# A minibinder for a DUF4375 domain-containing protein

The target is a DUF4375 domain-containing protein from Campylobacterales, and the sequence used here may be a single domain of it.

Target sequence: MSLSETQKQTIKASTELYRSEITQINSWIYNEADDERCDQLYLLRALCSIEHGNRIGLFNDDEASEEYFEEVAKEVNRYFHEKDDAELFDDISILEDDVRERYFENPAKEKQAILNALKLSF

Starting minibinder, 88 residues: MVEPISEEDFELLFDLHFRAVFFGNRRAAEELVERLERSPSPAARELAAEYVDLGFDNPPSTREEERAREKENFGRAERFEAALEAAR

This is the structural model for those sequences.
Amino acid sequence: MSLSETQKQTIKASTELYRSEITQINSWIYNEADDERCDQLYLLRALCSIEHGNRIGLFNDDEASEEYFEEVAKEVNRYFHEKDDAELFDDISILEDDVRERYFENPAKEKQAILNALKLSF
Amino acid sequence: MVEPISEEDFELLFDLHFRAVFFGNRRAAEELVERLERSPSPAARELAAEYVDLGFDNPPSTREEERAREKENFGRAERFEAALEAAR
């Protein structure tokens, strides 16, 4: 089944926004000397990635989403569990309700909280 | 005159680049190399070599090594963007 024009426009718009956000966050990471602030920037990057995946429906397609889930799960697990080697993100349902809600169901609020705490804006 | 890459290809290549470089996705890096090597753009074809080995088998083990890898990747991203914009 081919994508509709509306779906194509949504993917295009989301990709443009995501590219802009990631480019800016990576520049902040590059210039950041404080490890704790840098870790918050990594989480911000993961949240933008989750929002992108949500907008384009990536997490609803098992085959297409597996590698993307793995990437995003690593960043979230890295931050939340304080490990460089993120455990495999087997199932969103095993996350605590607070973590799932904050980072997967409503990442926009947590994104803004991080930006405010770091005194940054896009 | 070299034919510009399509807008859909542009978007895909950027997504593969971000996944490969900043999220360490090996499959994305492999697909990116294949697509860059097939590109009608000479600049894109020259970029392919930069993505053949992103160090997945030798992950950084210290904060210093991690930051060095990120600086390399930032430079790689700047060159990637310049080459793809030239190919549009």

The site is mostly helical. One stretch of the target presents K12, T15, R19, I22, N26 and Y30. A loop leads on to D35, D39, Y42 and R45, and a later stretch supplies E67, E71, E75 and R78. The binder meets this surface mainly with helices 1 and 4.

Every structure and every effect on binding described here is computed rather than measured. Each mutant is made from the running best, initially the starting design, and all changes are in the binder.

## Helices 1 and 4 across the site

Mutant 1 is F14Y/R67A/F74T. In helix 1, F14 rests on target R19. In helix 4, R67 hydrogen-bonds to the backbone of target I29 and E32 and touches C38, while F74 covers target N26, S27 and Y30. When these changes are modeled, the complex is destabilized. No reliable pose emerges. Lost backbone bonds or reduced packing could be responsible, but the changes cannot be separated.

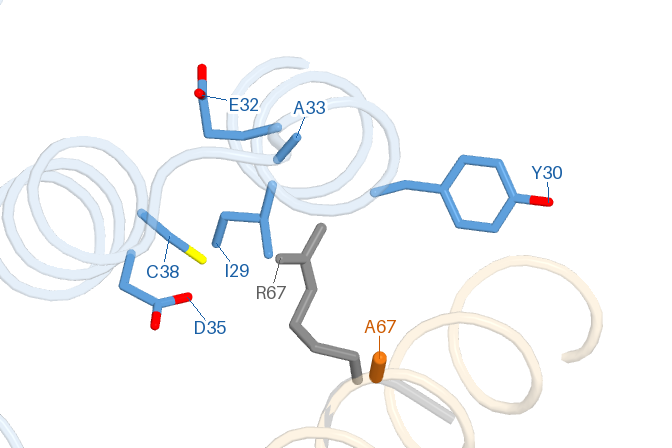
R67A overlaid on the earlier pose, with the old side chain gray, the new one orange, and target I29, Y30, E32, A33, D35 and C38 blue. These views use one predicted model apiece and draw its polar contacts as dashes; a bond that most other predictions lack is treated as absent in the text.

Mutant 2 is E7L/F22M/R67A. In helix 1, E7 forms a salt bridge with target K12 and F22 lies against target N26 and R45, while binder R67 holds the target backbone. If we introduce these changes, we can expect looser binding. The binder's placement becomes uncertain. R67A is a suspect again, since alanine has no side-chain hydrogen bond donor, though it is not tested alone.

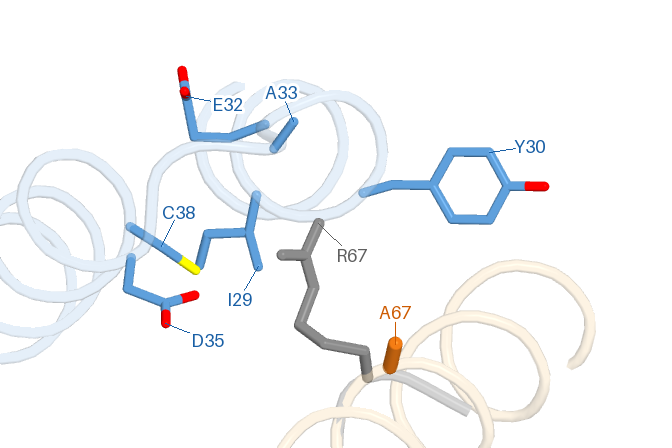
R67A laid onto the earlier pose, near target I29, E32, D35 and C38.

Mutant 3 is N73S, at a helix 4 position with no steady target contact. From what the model says, it likely diminishes binding, and the binder has no well-defined position. The contacts do not explain this result.

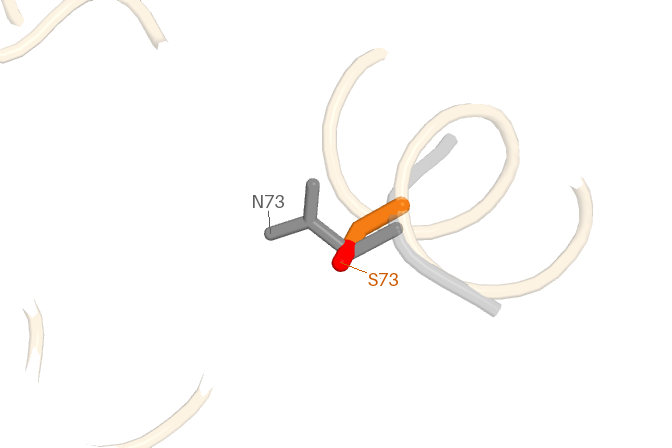
N73S laid onto the earlier pose, with no target residue close enough to draw.

Mutant 4 is F10M/E66A/E81R. F10 in helix 1 leans on target R19. In helix 4, E66 pairs with target R78 and E81 grazes target T23. For this binder, the predicted association is disfavored relative to the running best. No dependable pose is found. Removing acids and adding an arginine may suit the target's arginines poorly, though the lost ring could also matter.

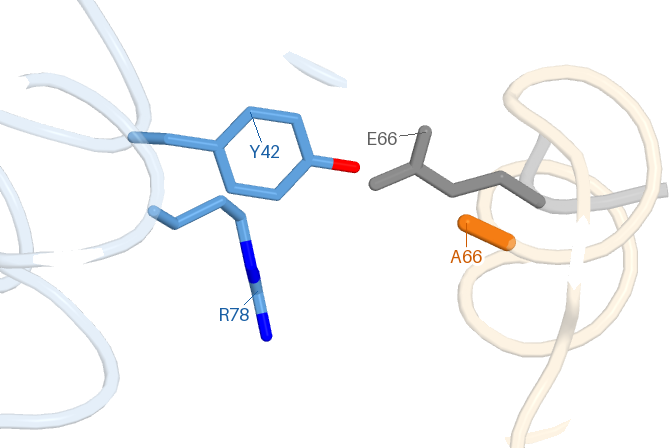
E66A beside target Y42 and R78.

Mutant 5 is F14W/N25R/R63H. F14 contacts target R19, loop residue N25 hydrogen-bonds to target E71, and R63 in helix 4 forms salt bridges with target D35 and D39. Our model suggests that the set hinders recognition of the target. The new contacts are unresolved. One possible cause is that histidine, shorter and mostly neutral, is a poor substitute for arginine beside the aspartates.

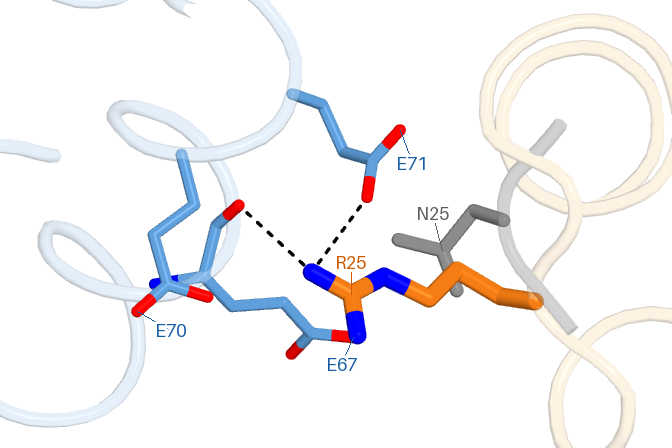
N25R with target E67, E70 and E71.

Mutant 6, E11M/R67Y/E85N, is examined next. E11 in helix 1 sits against target T15, R67 bonds to the target backbone, and E85 in helix 4 brushes target R19. Predicted binding is diminished, with no convincing pose. Tyrosine probably cannot reproduce arginine's hydrogen bonds, but the loss of either acid may contribute.

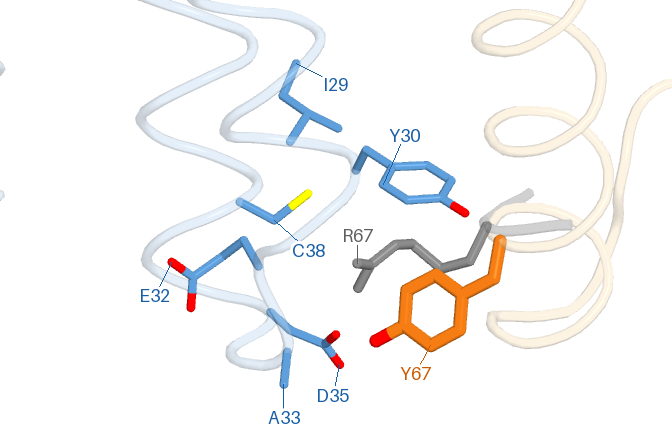
R67Y laid onto the earlier pose, near target I29, E32, D35 and C38.

Mutant 7 is F18D/R63S/E66F. F18 in helix 1 packs against target I22, R63 pairs with target D35 and D39, and E66 pairs with target R78. When this combination is modeled, the complex is destabilized and its geometry is unclear. Placing a charge at a hydrophobic contact and removing salt bridges are both plausible costs. The starting design remains the running best.

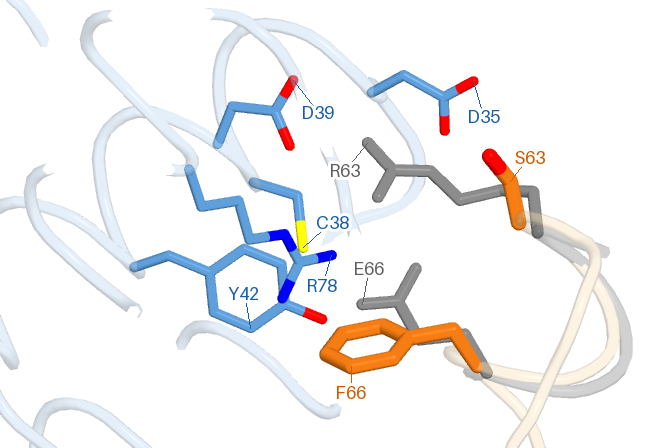
R63S/E66F laid onto the earlier pose, with target D35, C38, D39, Y42 and R78.

## Helix 1 and the loops

Mutant 8 is F22I/G24F/S61R. F22 lies against target N26 and R45, while loop residues G24 and S61 make no lasting target contact. If we introduce these changes, we can expect much tighter binding.

Binder I22 keeps the contact with target R45 and meets target I22 in place of N26. Neither F24 nor R61 engages the target steadily. Elsewhere, binder E70 gains packing against target I29, binder R19 stops packing against target E71, and binder R67 loses its bond to the target I29 backbone. A compact, branched side chain may fit better at position 22, but the loop changes could also help by shaping the binder. All three changes are carried forward.

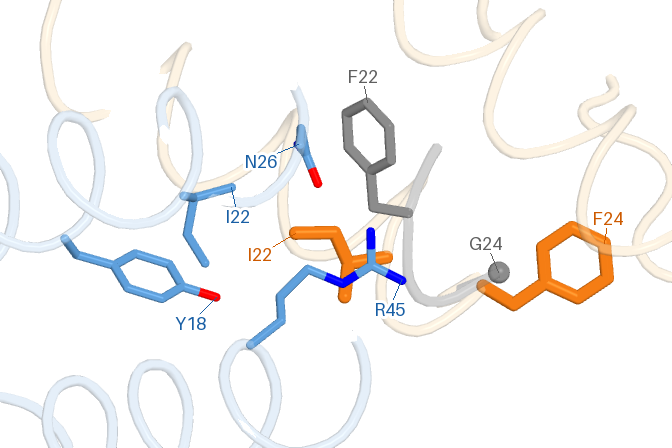
F22I/G24F with target Y18, I22, N26 and R45.

Mutant 9 is E11D. In the running best, E11 touches target T15, forms a salt bridge with target R19 and sits near the like charge of target E16. From what the model says, this change likely diminishes binding greatly. The binder can no longer be placed reliably. Aspartate keeps the charge but is a methylene shorter, so reach may be what counts. Its lower helix propensity could add to the cost.

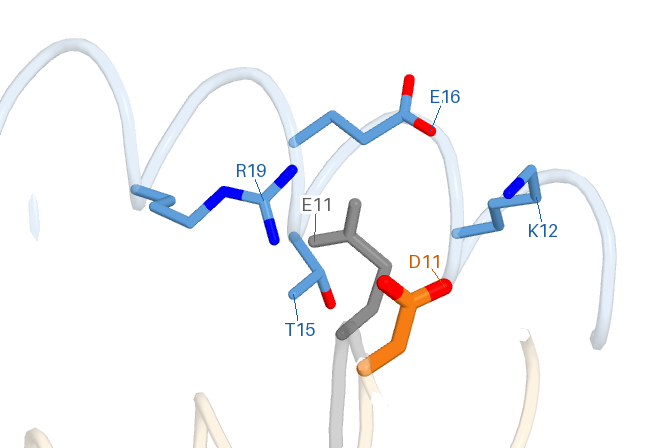
E11D among target K12, T15, E16 and R19.

## Around target N26

Mutant 10 is A77N, at a helix 4 position with no regular target partner. For the binder carrying it, the predicted association is favored over the running best. N77 only grazes target N26, but binder E81 and E85 now form salt bridges with target R19, and binder E11 is no longer close to target E16. The benefit may therefore come from a small shift that improves charge pairing. A77N is kept.

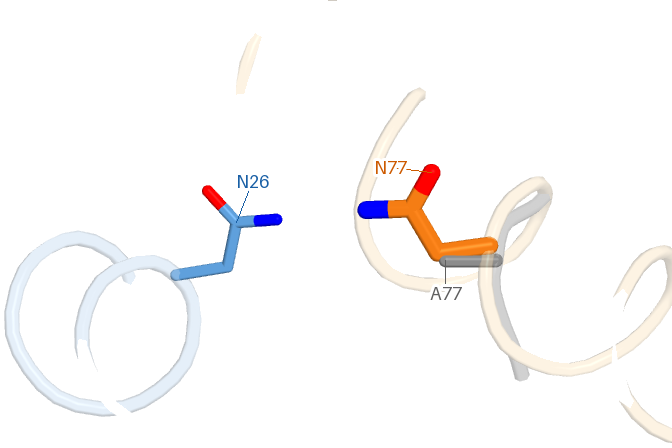
A77N beside target N26.

Mutant 11 is F74S, which replaces the ring lying across target N26, S27 and Y30. Our model suggests that it severely hinders recognition, leaving no trustworthy pose. As this change is made alone, the effect belongs to position 74. Serine is probably too small and polar to cover this part of the target helix.

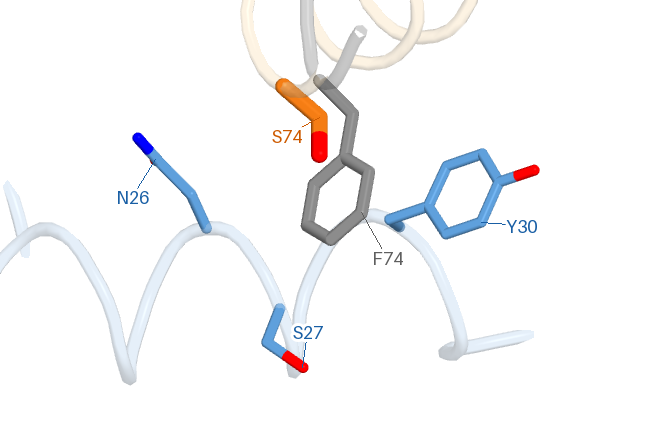
F74S with target N26, S27 and Y30.

Mutant 12, F23R/A44L/F74S, is examined here. F23 in helix 1 nestles against target S49, E71, V72 and E75, A44 in helix 3 has no steady target contact, and F74 covers target N26, S27 and Y30. Predicted binding is sharply diminished, and no clear arrangement emerges. F74S alone already causes a large loss, so this says little about the other changes.

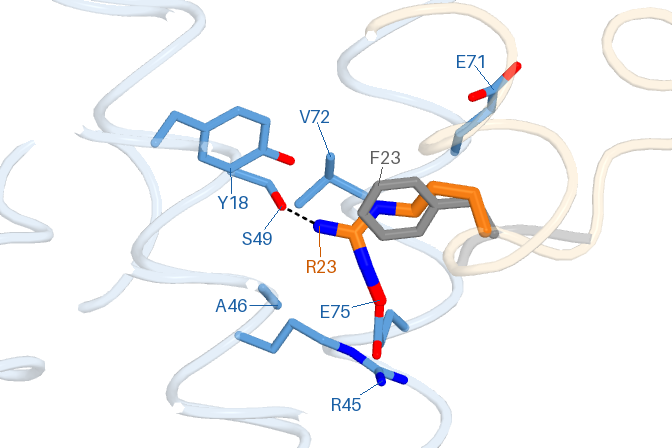
F23R with target Y18, R45, A46, S49, E71, V72 and E75.

## Salt bridges and neighboring contacts

Mutant 13 is F10I/R69W/E70D. F10 rests on target R19. In helix 4, R69 has no consistent partner, while E70 packs against target I29 and Y42 and pairs with target R45. When these changes are modeled, the complex is strongly destabilized. Its contacts cannot be assigned. Aspartate may be too short to reach target R45, although the other changes could also be responsible.

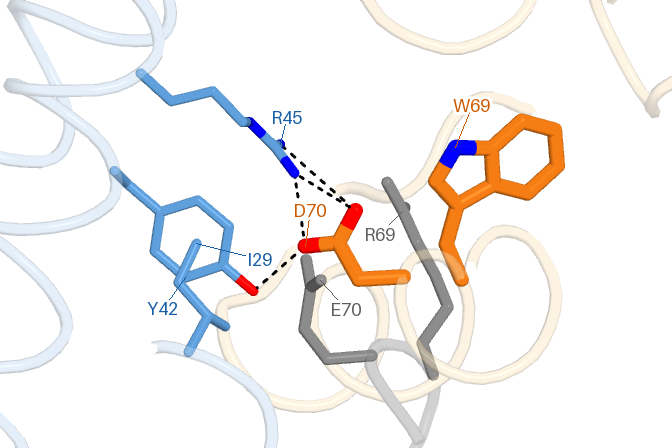
R69W/E70D with target I29, Y42 and R45.

Mutant 14 is E7Q/A49G/K71R. E7 packs against target K12 and forms a salt bridge with it, A49 in helix 3 has no steady target contact, and K71 in helix 4 lies on target Y30. If we introduce these changes, we can expect tighter binding.

Q7 still touches target K12 without the salt bridge, R71 stays on target Y30, and binder E11 gains contact with target I11. Arginine's flat guanidinium group may suit the tyrosine ring better than lysine's amine does, but no change is isolated. All three join the running best.

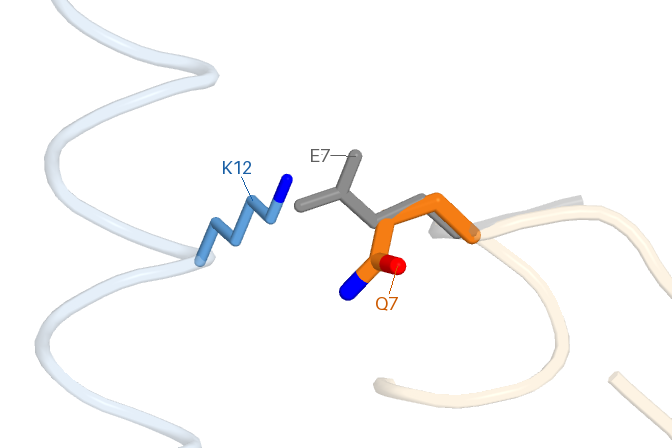
E7Q beside target K12.

Mutant 15 is F74I, again replacing the ring over target N26, S27 and Y30. From what the model says, it likely has little effect on binding. I74 retains only the contact with target N26. Set beside the serine result, and consistent with the threonine in mutant 1, this suggests that hydrophobic bulk matters more here than aromaticity. The running best keeps F74.

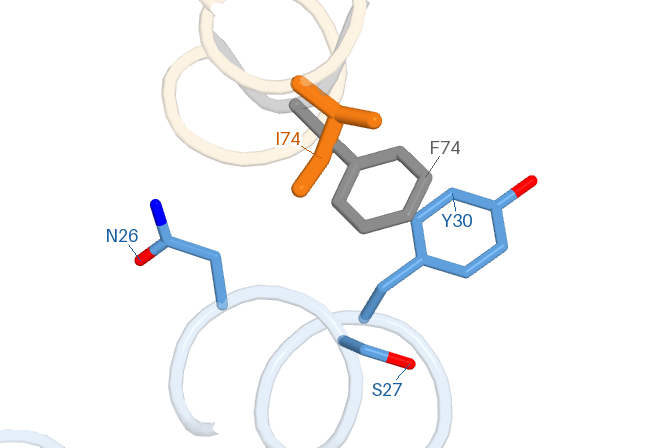
F74I with target N26, S27 and Y30.

Mutant 16 is R19H/E66P/R88A. Binder R19 in helix 1 forms salt bridges with target E67 and E71 and touches target Y68. E66 now only skims target Y42 and R78, and the terminal R88 pairs with target E16 while lying near target R19. For this binder, the predicted association is strongly disfavored relative to the running best. No credible pose is obtained. Proline may distort helix 4, and the loss of the arginines' salt bridges may compound that.

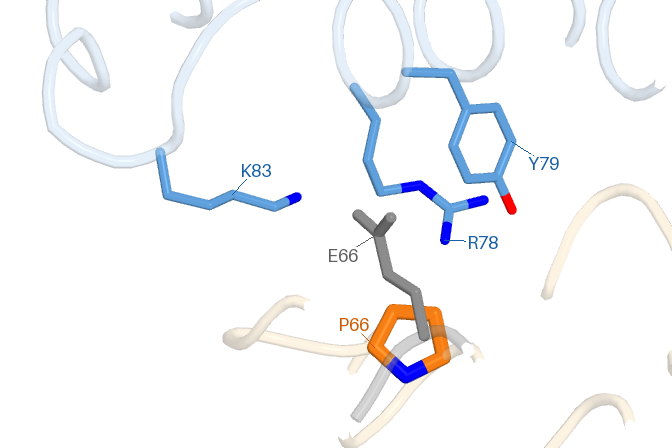
E66P laid onto the earlier pose, with target R78, Y79 and K83.

## The whole interface

The best design overall is mutant 14, which carries E7Q/F22I/G24F/A49G/S61R/K71R/A77N relative to the start. It is predicted to bind far better than the starting design, and its interface is modeled with confidence.

Final sequence: MVEPISQEDFELLFDLHFRAVIFFNRRAAEELVERLERSPSPAARELAGEYVDLGFDNPPRTREEERARERENFGRNERFEAALEAAR

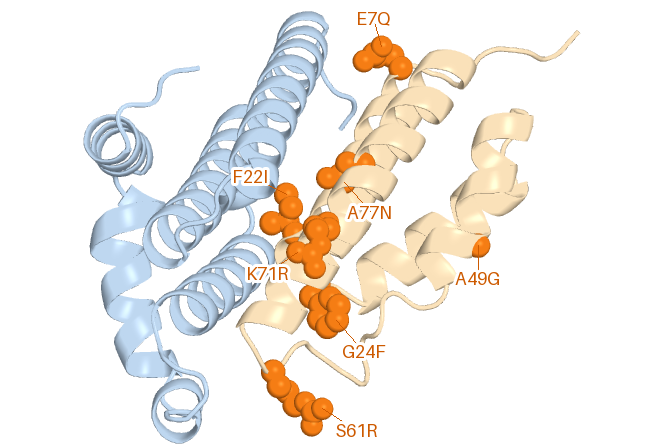
The final complex, with the target pale blue, the binder pale orange and side chains that differ from the start shown as orange spheres.

The predictions favor a hydrophobic face on binder helix 1. F10, F14 and F18 gather around target R19, binder I22 meets target I22 and R45, and F23 lies against target S49, E71 and V72. On helix 4, they favor a sizable nonpolar residue at position 74, either phenylalanine or isoleucine, against target N26. Nearby, asparagine is preferred to alanine at 77, and binder R71 rests on target Y30.

Around this packing, the favored design uses long, charged side chains. Binder R19 and R27 reach the acidic patch around target E67, while binder R63 and R67 engage the region around target D35. Binder E70 pairs with target R45, and E81 and E85 pair with target R19. Support for most of these positions, as for the helix 1 face, comes from modeled contacts and combined changes, so their individual weight is uncertain.

The clearest things to avoid are those isolated by single changes: shortening binder E11 to aspartate, or placing serine at position 74 or 73. More tentatively, the predictions argue against replacing binder R63 or R67, putting a charge at 18, shortening E70, or introducing proline into helix 4.